The target is a tetratricopeptide repeat protein from Rothia.

Target: MTEPNKPLEQMTAQERLDLGISYLGESRFDKAIGALSSIRREEADPETYAQAQLNLGAAYYAQSELDQSIEALSSIRREEADPETYADAQFNLGAAYAKSGKREQS

Starting nanobody, numbered sequentially along the chain: QVQLVESGGGLVQPRGSLRLSCAASGFTFDFIRFSWYRQAPGKEREMVSTIDTLDGRTNYSDSVKGRFTISRDNAKNTVYLHMNSLKPEDTAVYYCNAKVGGLDPWGQGTQVTVSS

The two are predicted to dock like this:
Amino acid sequence: MTEPNKPLEQMTAQERLDLGISYLGESRFDKAIGALSSIRREEADPETYAQAQLNLGAAYYAQSELDQSIEALSSIRREEADPETYADAQFNLGAAYAKSGKREQS
Amino acid sequence: QVQLVESGGGLVQPRGSLRLSCAASGFTFDFIRFSWYRQAPGKEREMVSTIDTLDGRTNYSDSVKGRFTISRDNAKNTVYLHMNSLKPEDTAVYYCNAKVGGLDPWGQGTQVTVSS
């Protein structure tokens, strides 16, 4: 079980991303959301932020928070993400739209 | 914890059949794409088949079309690869993989050996 050794506010964006991914792997979605949502676009490398939003979208989807999942996944910009990260985001966005009954726009 | 466990591999004669299983736990699978990959000695890992668990859409590599079928048992959170008309070139370690956000879990693999 993941147990952080310091508070989130003392962590770098990369450390928060790693923590959030660990929580997701343990199916601890509330904690994953807490860590991942604390990462701000202006305070992280673009790819770190993109991966944070990708994982945040997965956590929200797991909790049936489909609007918040779509919002997180939609915030990922093609020019800010590695190609694989962007492709994964687009796949997950399509799945979230299908689940919610919204049609994919692009 | 999110986990994938493969089973069902073994030694089989040419033109035989096997069913591989990928049991998944720790996450709901109505959001997940599952894939089977395989890796023969000295070769790169290659995609064999995919299934999108939400809408059931499937895809197959050309080398296995018509011989392999991917399917899902929702009640067991398990994805299968039904392999028929097996050939020596199908010999490989078979892996299942799921994509869920930044999670990219892989199983440890199951060996399939088709005698020559």
């Amino acid at each position: 079980m993941t147990e952080p050794n310091k508070p989130l506010e003392q962590m770098t964006a990369q450390e928060r991303l790693d923590l959030g991914i660990s929580y997701l792997g343990e199916s601890r979605f509330d904690k994953a959301i807490g860590a991942l949502s604390s990462i701000r676009r202006e305070e992280a490398d673009p790819e770190t932020y993109a991966q944070a939003q990708l994982n945040l979208g997965a956590a929200y989807y797991a909790q049936s928070e489909l609007d918040q999942s779509i919002e997180a996944l939609s915030s990922i910009r093609r020019e800010e993400a590695d190609p694989e990260t962007y492709a994964d985001a687009q796949f997950n966005l399509g799945a979230a739209y299908a689940k919610s009954g919204k049609r994919e726009q692009s | 914890q999110v986990q994938l466990v493969e089973s069902g591999g073994g030694l089989v004669q040419p033109r035989g059949s096997l069913r591989l299983s990928c049991a998944a736990s720790g996450f709901t699978f109505d959001f997940i794409r599952f894939s089977w990959y395989r890796q023969a000695p000295g070769k790169e890992r290659e995609m064999v088949s995919t299934i999108d668990t939400l809408d059931g859409r499937t895809n197959y590599s050309d080398s296995v079309k018509g011989r392999f079928t991917i399917s899902r048992d929702n009640a067991k959170n398990t994805v299968y690869l039904h392999m028929n008309s097996l050939k020596p070139e199908d010999t490989a370690v078979y892996y299942c993989n799921a994509k869920v956000g930044g999670l990219d879990p892989w199983g440890q693999g199951t060996q399939v050996t088709v005698s020559s």

All structures and outcomes here were computed, with nothing measured in an assay.

## Trial 1: R33F+G101A

Compared with the starting design, our template, R33F+G101A produced much looser predicted binding. R33 in CDR1 had packed against target F91, while G101 in CDR3 only grazed the surface around target N55 and A58. The variant could not be placed reliably, and either substitution might have been responsible.

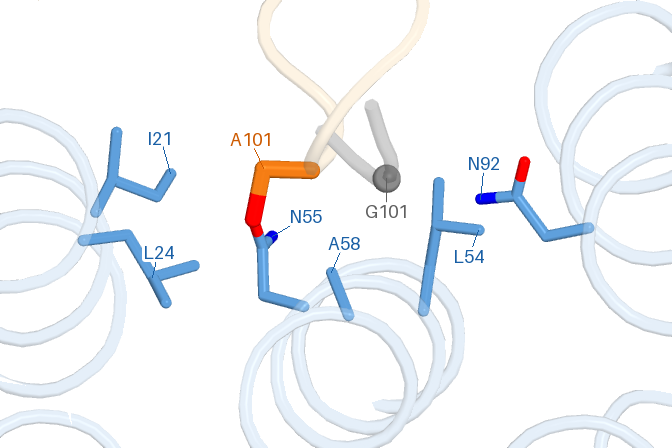
G101A near target L54, N55 and A58, with the old side chain gray, the new one orange and target residues blue. Here and below, any dashes link polar atoms that lie close in one sampled model; some don't hold up in repeat predictions, and the text doesn't count them.

## Trial 2: G102H

With G102H in place, predicted binding fell. The backbone of this CDR3 glycine had hydrogen-bonded to target N55. No dependable pose emerged with histidine, whose ring perhaps fitted poorly beside that bond.

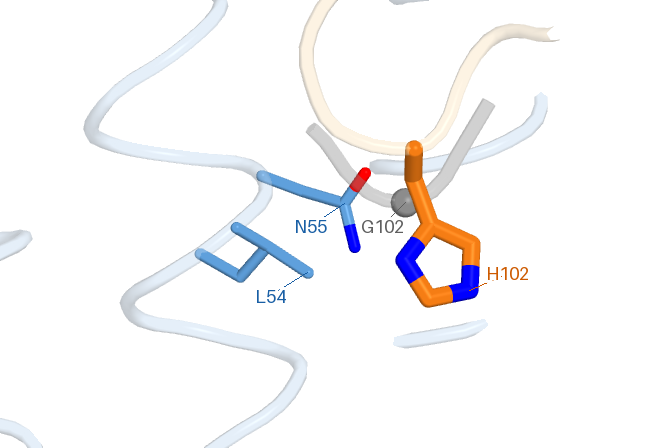
G102H beside target L54 and N55.

## Trial 3: D30Q

Given D30Q, the variant was expected to bind less well than the template. D30 in CDR1 had formed a salt bridge with target K99. Glutamine is longer and neutral, and losing the charge pair may explain why the docking became uncertain.

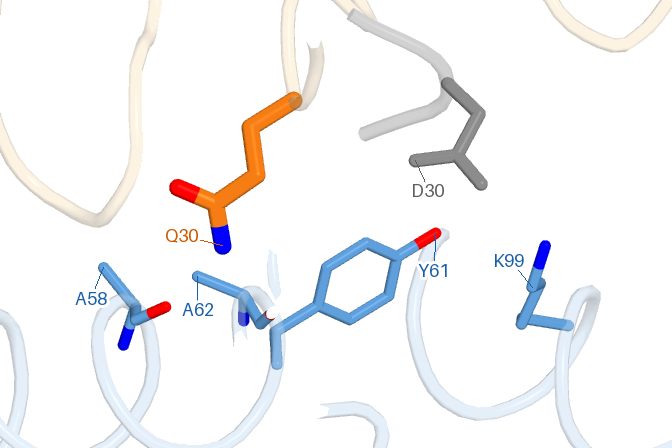
D30Q laid onto the template's pose, near target Y61 and K99.

## Trial 4: D30Y

Here is what D30Y did: it lowered predicted affinity. Tyrosine offered target K99 an aromatic ring and a hydroxyl, apparently a poor exchange for a carboxylate, and the binder's position was again unresolved.

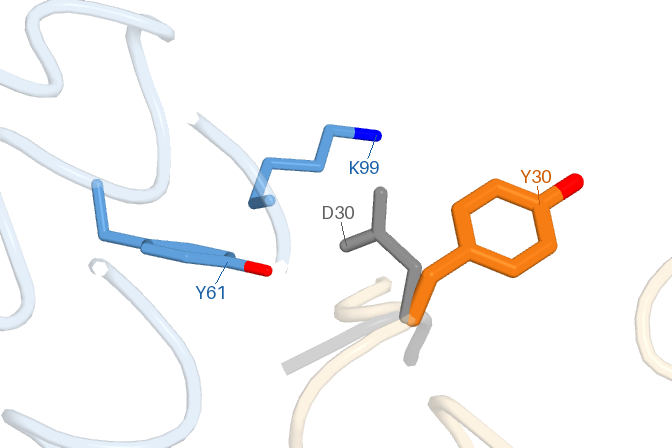
D30Y overlaid on the template's pose, with target Y61 and K99.

## Trial 5: D52F

The binder was modified through D52F, and its predicted affinity dropped. D52 in CDR2 had rested against target F91. Two phenylalanines can stack, but no convincing complex formed, possibly because the site lacked room for another ring.

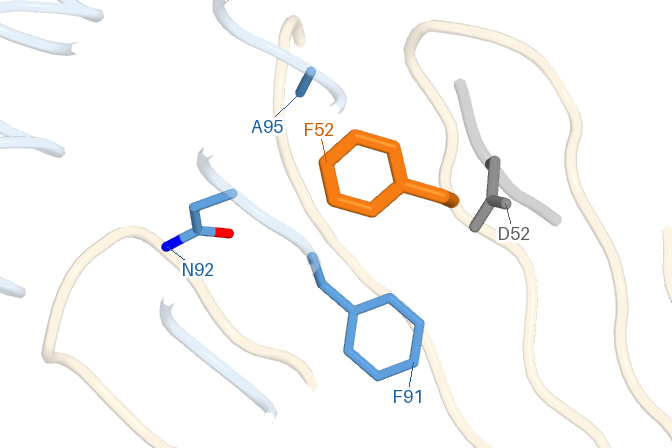
D52F near target F91, N92 and A95.

## Trial 6: F31I+L103I

Relative to the template, F31I+L103I gave looser predicted binding. F31 in CDR1 had packed against target Y61, N92 and A95, and L103 in CDR3 against target L24 and G25. Both positions stayed hydrophobic, yet the pose became unreliable, suggesting that shape mattered at one or both.

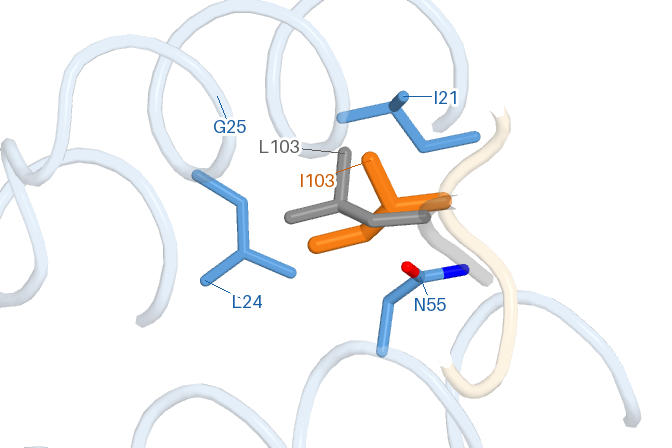
L103I near target I21, L24 and G25.

## Trial 7: K99F+G101V

With K99F+G101V in place, computed binding weakened. The binder's own K99, in CDR3, had made salt bridges to target E84 and D88, which phenylalanine cannot do. Valine meanwhile added bulk at 101, where glycine lay close to the target. Either change could have caused the uncertain docking.

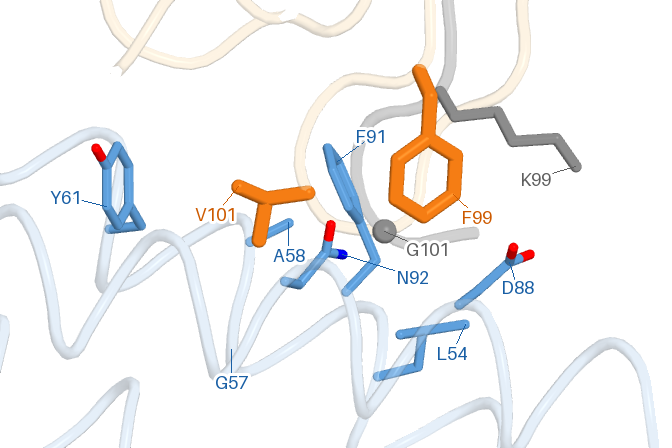
K99F+G101V laid onto the template's pose, near target A58, D88 and F91.

## Trial 8: D30S+G102L

Given D30S+G102L, the variant was expected to fall short of the template in binding. Serine removed the charge facing target K99, and leucine put a greasy side chain beside polar target N55. Without a trustworthy pose or single variants, the effects could not be separated.

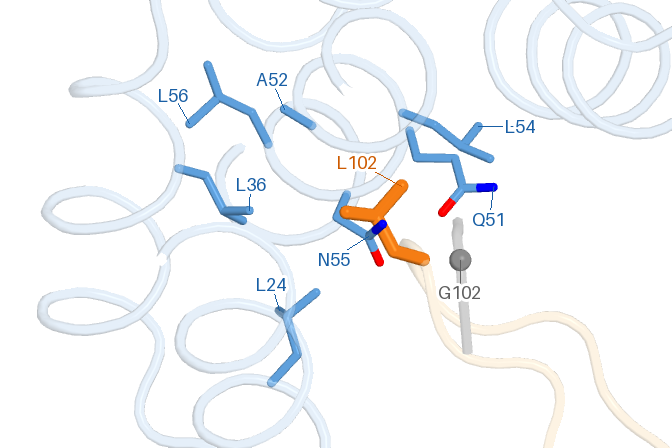
G102L overlaid on the template's pose, near target Q51, L54 and N55.

## Trial 9: D30N

D30N lowered predicted affinity and left the binder's placement in doubt. Asparagine is nearly the shape of aspartate but neutral, so this was good evidence that the charge opposite target K99 mattered.

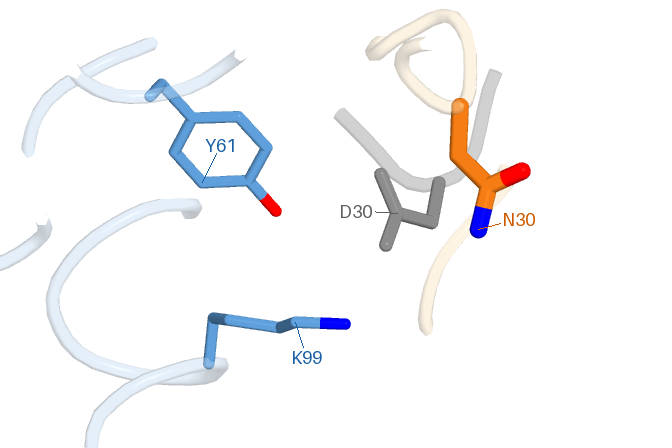
D30N laid onto the template's pose, with target Y61 and K99.

## Trial 10: I32M+F34M

Through I32M+F34M, the binder's predicted affinity rose, and this variant became the template. Neither CDR1 position touched the target consistently, before or after. Nearby, however, binder T28 gained packing against target Y61, and binder R33 gained a salt bridge to target D88. The flexible methionines may have repositioned the loop, though neither could be credited alone.

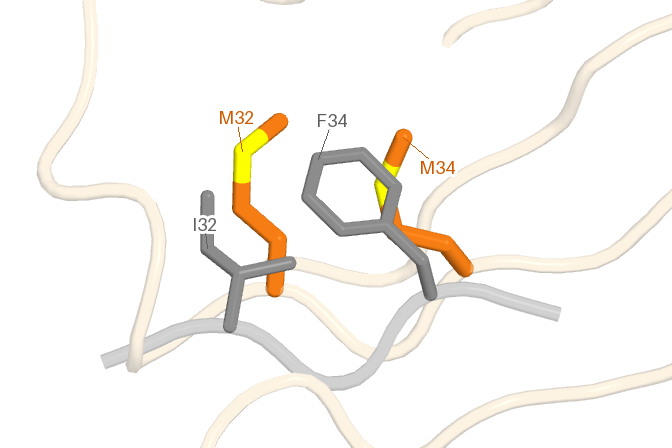
I32M+F34M, with no target residue close enough to draw.

## Trial 11: F31M+G101V

Against the new template, F31M+G101V produced looser predicted binding. M31 kept phenylalanine's contacts with target A58, Y61 and N92 but lost A95. V101 packed against target L54, N55 and A58, where glycine had made little contact. Binder F27, however, left target A62, and binder G102 lost its backbone hydrogen bond to target N55. The added packing may have come at its neighbors' expense.

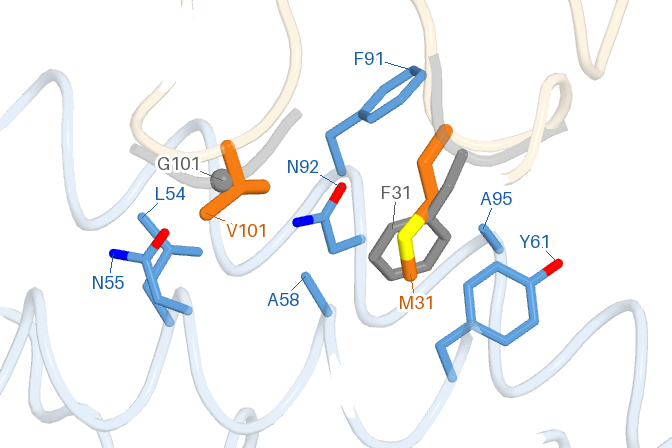
F31M+G101V among target L54, N55, A58, Y61 and A95.

## Trial 12: T28P

With T28P in place, predicted binding rose sharply, and the substitution was carried forward. In CDR1, threonine had packed against target Y61, whereas proline reached both Y61 and A62. Proline sits well against aromatic rings and restricts the backbone, so it may also have held the loop in a suitable shape. Binder L103 lost a contact with target I21, evidently an affordable cost.

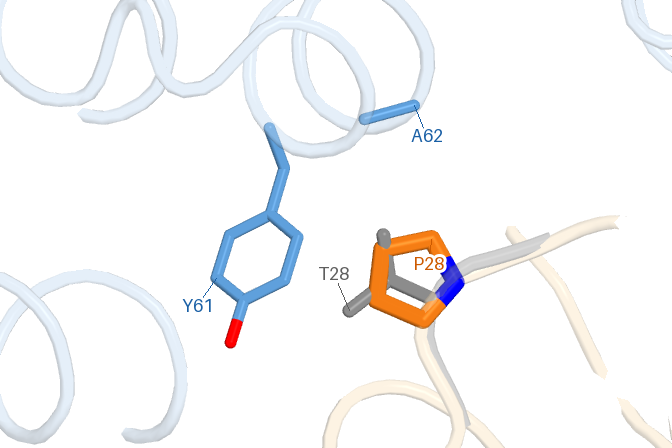
T28P beside target Y61 and A62.

## Trial 13: D52N

Given D52N, the variant was expected to bind about as well as the template, which was retained. Asparagine packed against target F91 just as aspartate had. Taken with D52F, this suggested that compact size mattered more here than charge.

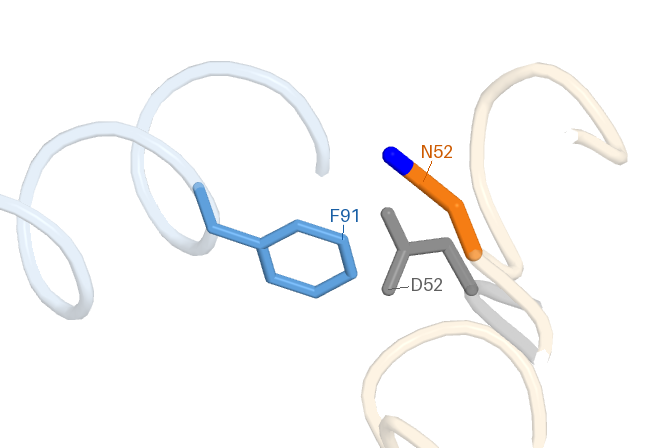
D52N beside target F91.

## Trial 14: R33Y+G101F

Here is what R33Y+G101F did: it greatly lowered predicted affinity. Y33 still packed against target F91 but lost arginine's packing and salt bridge with target D88. F101 packed only against target A58, where glycine had skimmed L54, N55, A58 and N92. Lost charge and added bulk were both plausible causes.

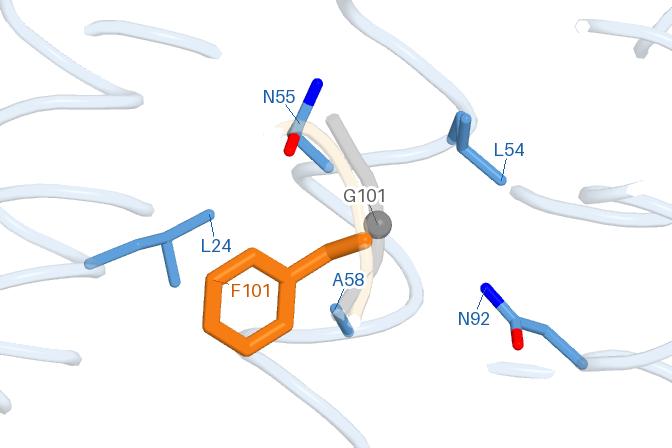
G101F near target L54, N55, A58 and N92.

## Trial 15: G102N

The binder was modified through G102N, and its predicted affinity rose, making this the template. Asparagine kept the backbone hydrogen bond to target N55, added another hydrogen bond to it, and packed against target I21, Q51 and N55. A small amide seemed to suit this partly polar site in a way histidine had not.

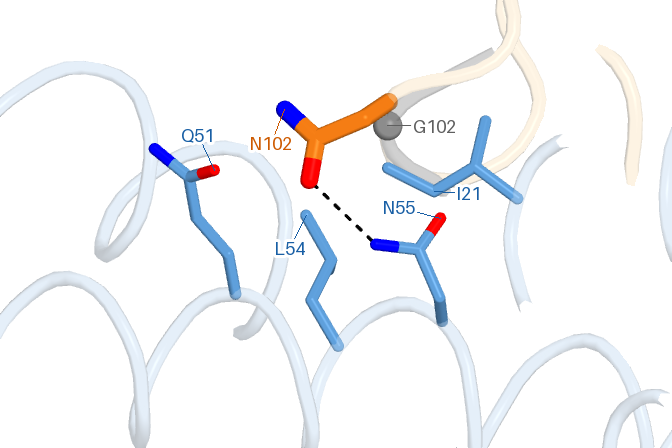
G102N among target I21, Q51, L54 and N55.

## Trial 16: N102Y

Compared with the template, N102Y gave looser predicted binding. Tyrosine preserved the backbone bond to target N55, hydrogen-bonded to target Q51 and T85, and packed against Q51 and L54. It gave up the additional bond to N55 and the packing on I21 and N55, which were apparently worth more.

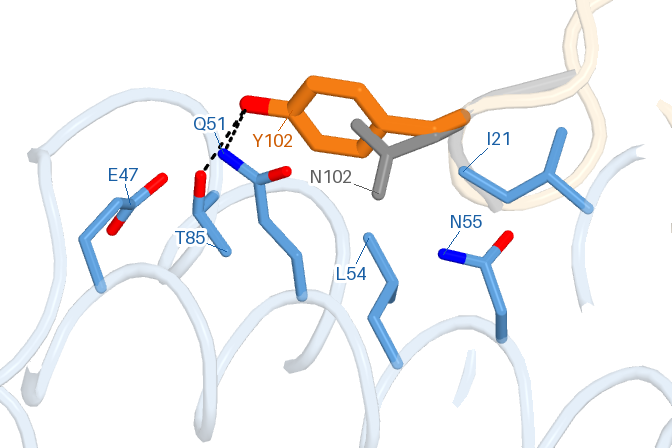
N102Y near target I21, Q51, L54, N55 and T85.

## Trial 17: D30L

With D30L in place, predicted binding fell. In this template, D30 hydrogen-bonded to target Y61 as well as pairing with target K99. Leucine did neither and merely brushed Y61, consistent with the need for a carboxylate suggested by the other replacements.

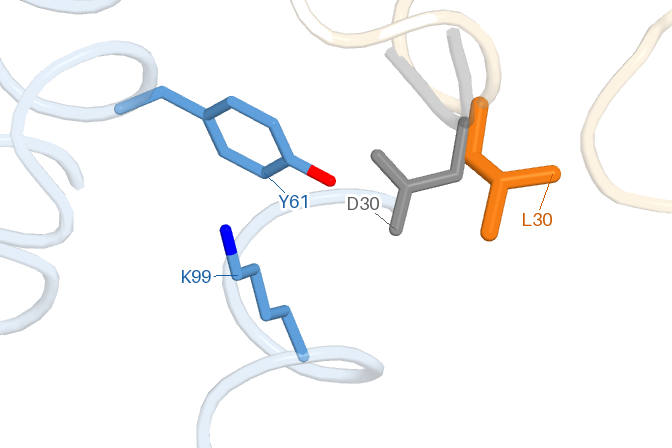
D30L beside target Y61 and K99.

## Trial 18: G26R

Given G26R, the variant was expected to fall far short of the template in binding. The backbone of G26 in CDR1 had hydrogen-bonded to target S27, in a loop. Arginine made only glancing contact there, and framework V2 lost its packing against target G25. Glycine probably allowed a close approach or backbone conformation that arginine could not.

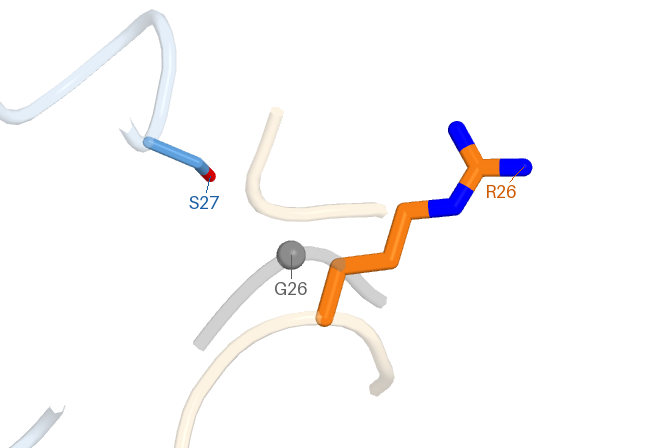
G26R beside target S27.

## The resulting design

The best design overall came from trial 15 and carried T28P+I32M+F34M+G102N. Its modelled interface was confident, and its predicted binding was far better than at the start.

Final nanobody: QVQLVESGGGLVQPRGSLRLSCAASGFPFDFMRMSWYRQAPGKEREMVSTIDTLDGRTNYSDSVKGRFTISRDNAKNTVYLHMNSLKPEDTAVYYCNAKVGNLDPWGQGTQVTVSS

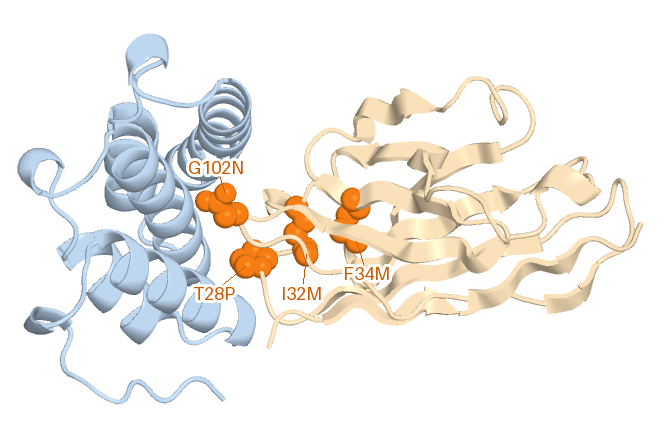
The whole final complex, with the target pale blue, the binder pale orange and side chains that differ from the start as orange spheres.

## What the target wants

The predictions favored a binder whose CDR1 packed closely against the target's helices: P28 on target Y61 and A62, F27 on F29, A58 and A62, and F31 on A58, Y61, N92 and A95. Behind these, the methionine pair at 32 and 34 seemed to help indirectly. Binder L54 and L103 added hydrophobic contacts with target A95 and L24, respectively.

Complementary charges accompanied that packing. Aspartate at binder 30, facing target K99, outperformed every replacement tried. Binder R33 paired with target D88, and binder K99 with E84 and D88, although those two positions were changed only alongside 101.

Elsewhere, the predictions favored small residues: asparagine at 102 for target N55, aspartate or asparagine at 52 against target F91, and glycine at 26, where the binder's backbone and N-terminus met target G25 to S27. They argued against neutralizing 30, placing aromatic rings at 52 or 102, and putting arginine at 26. Every variant that enlarged G101 also lost ground, but each carried a second substitution, so the case for glycine there remained tentative.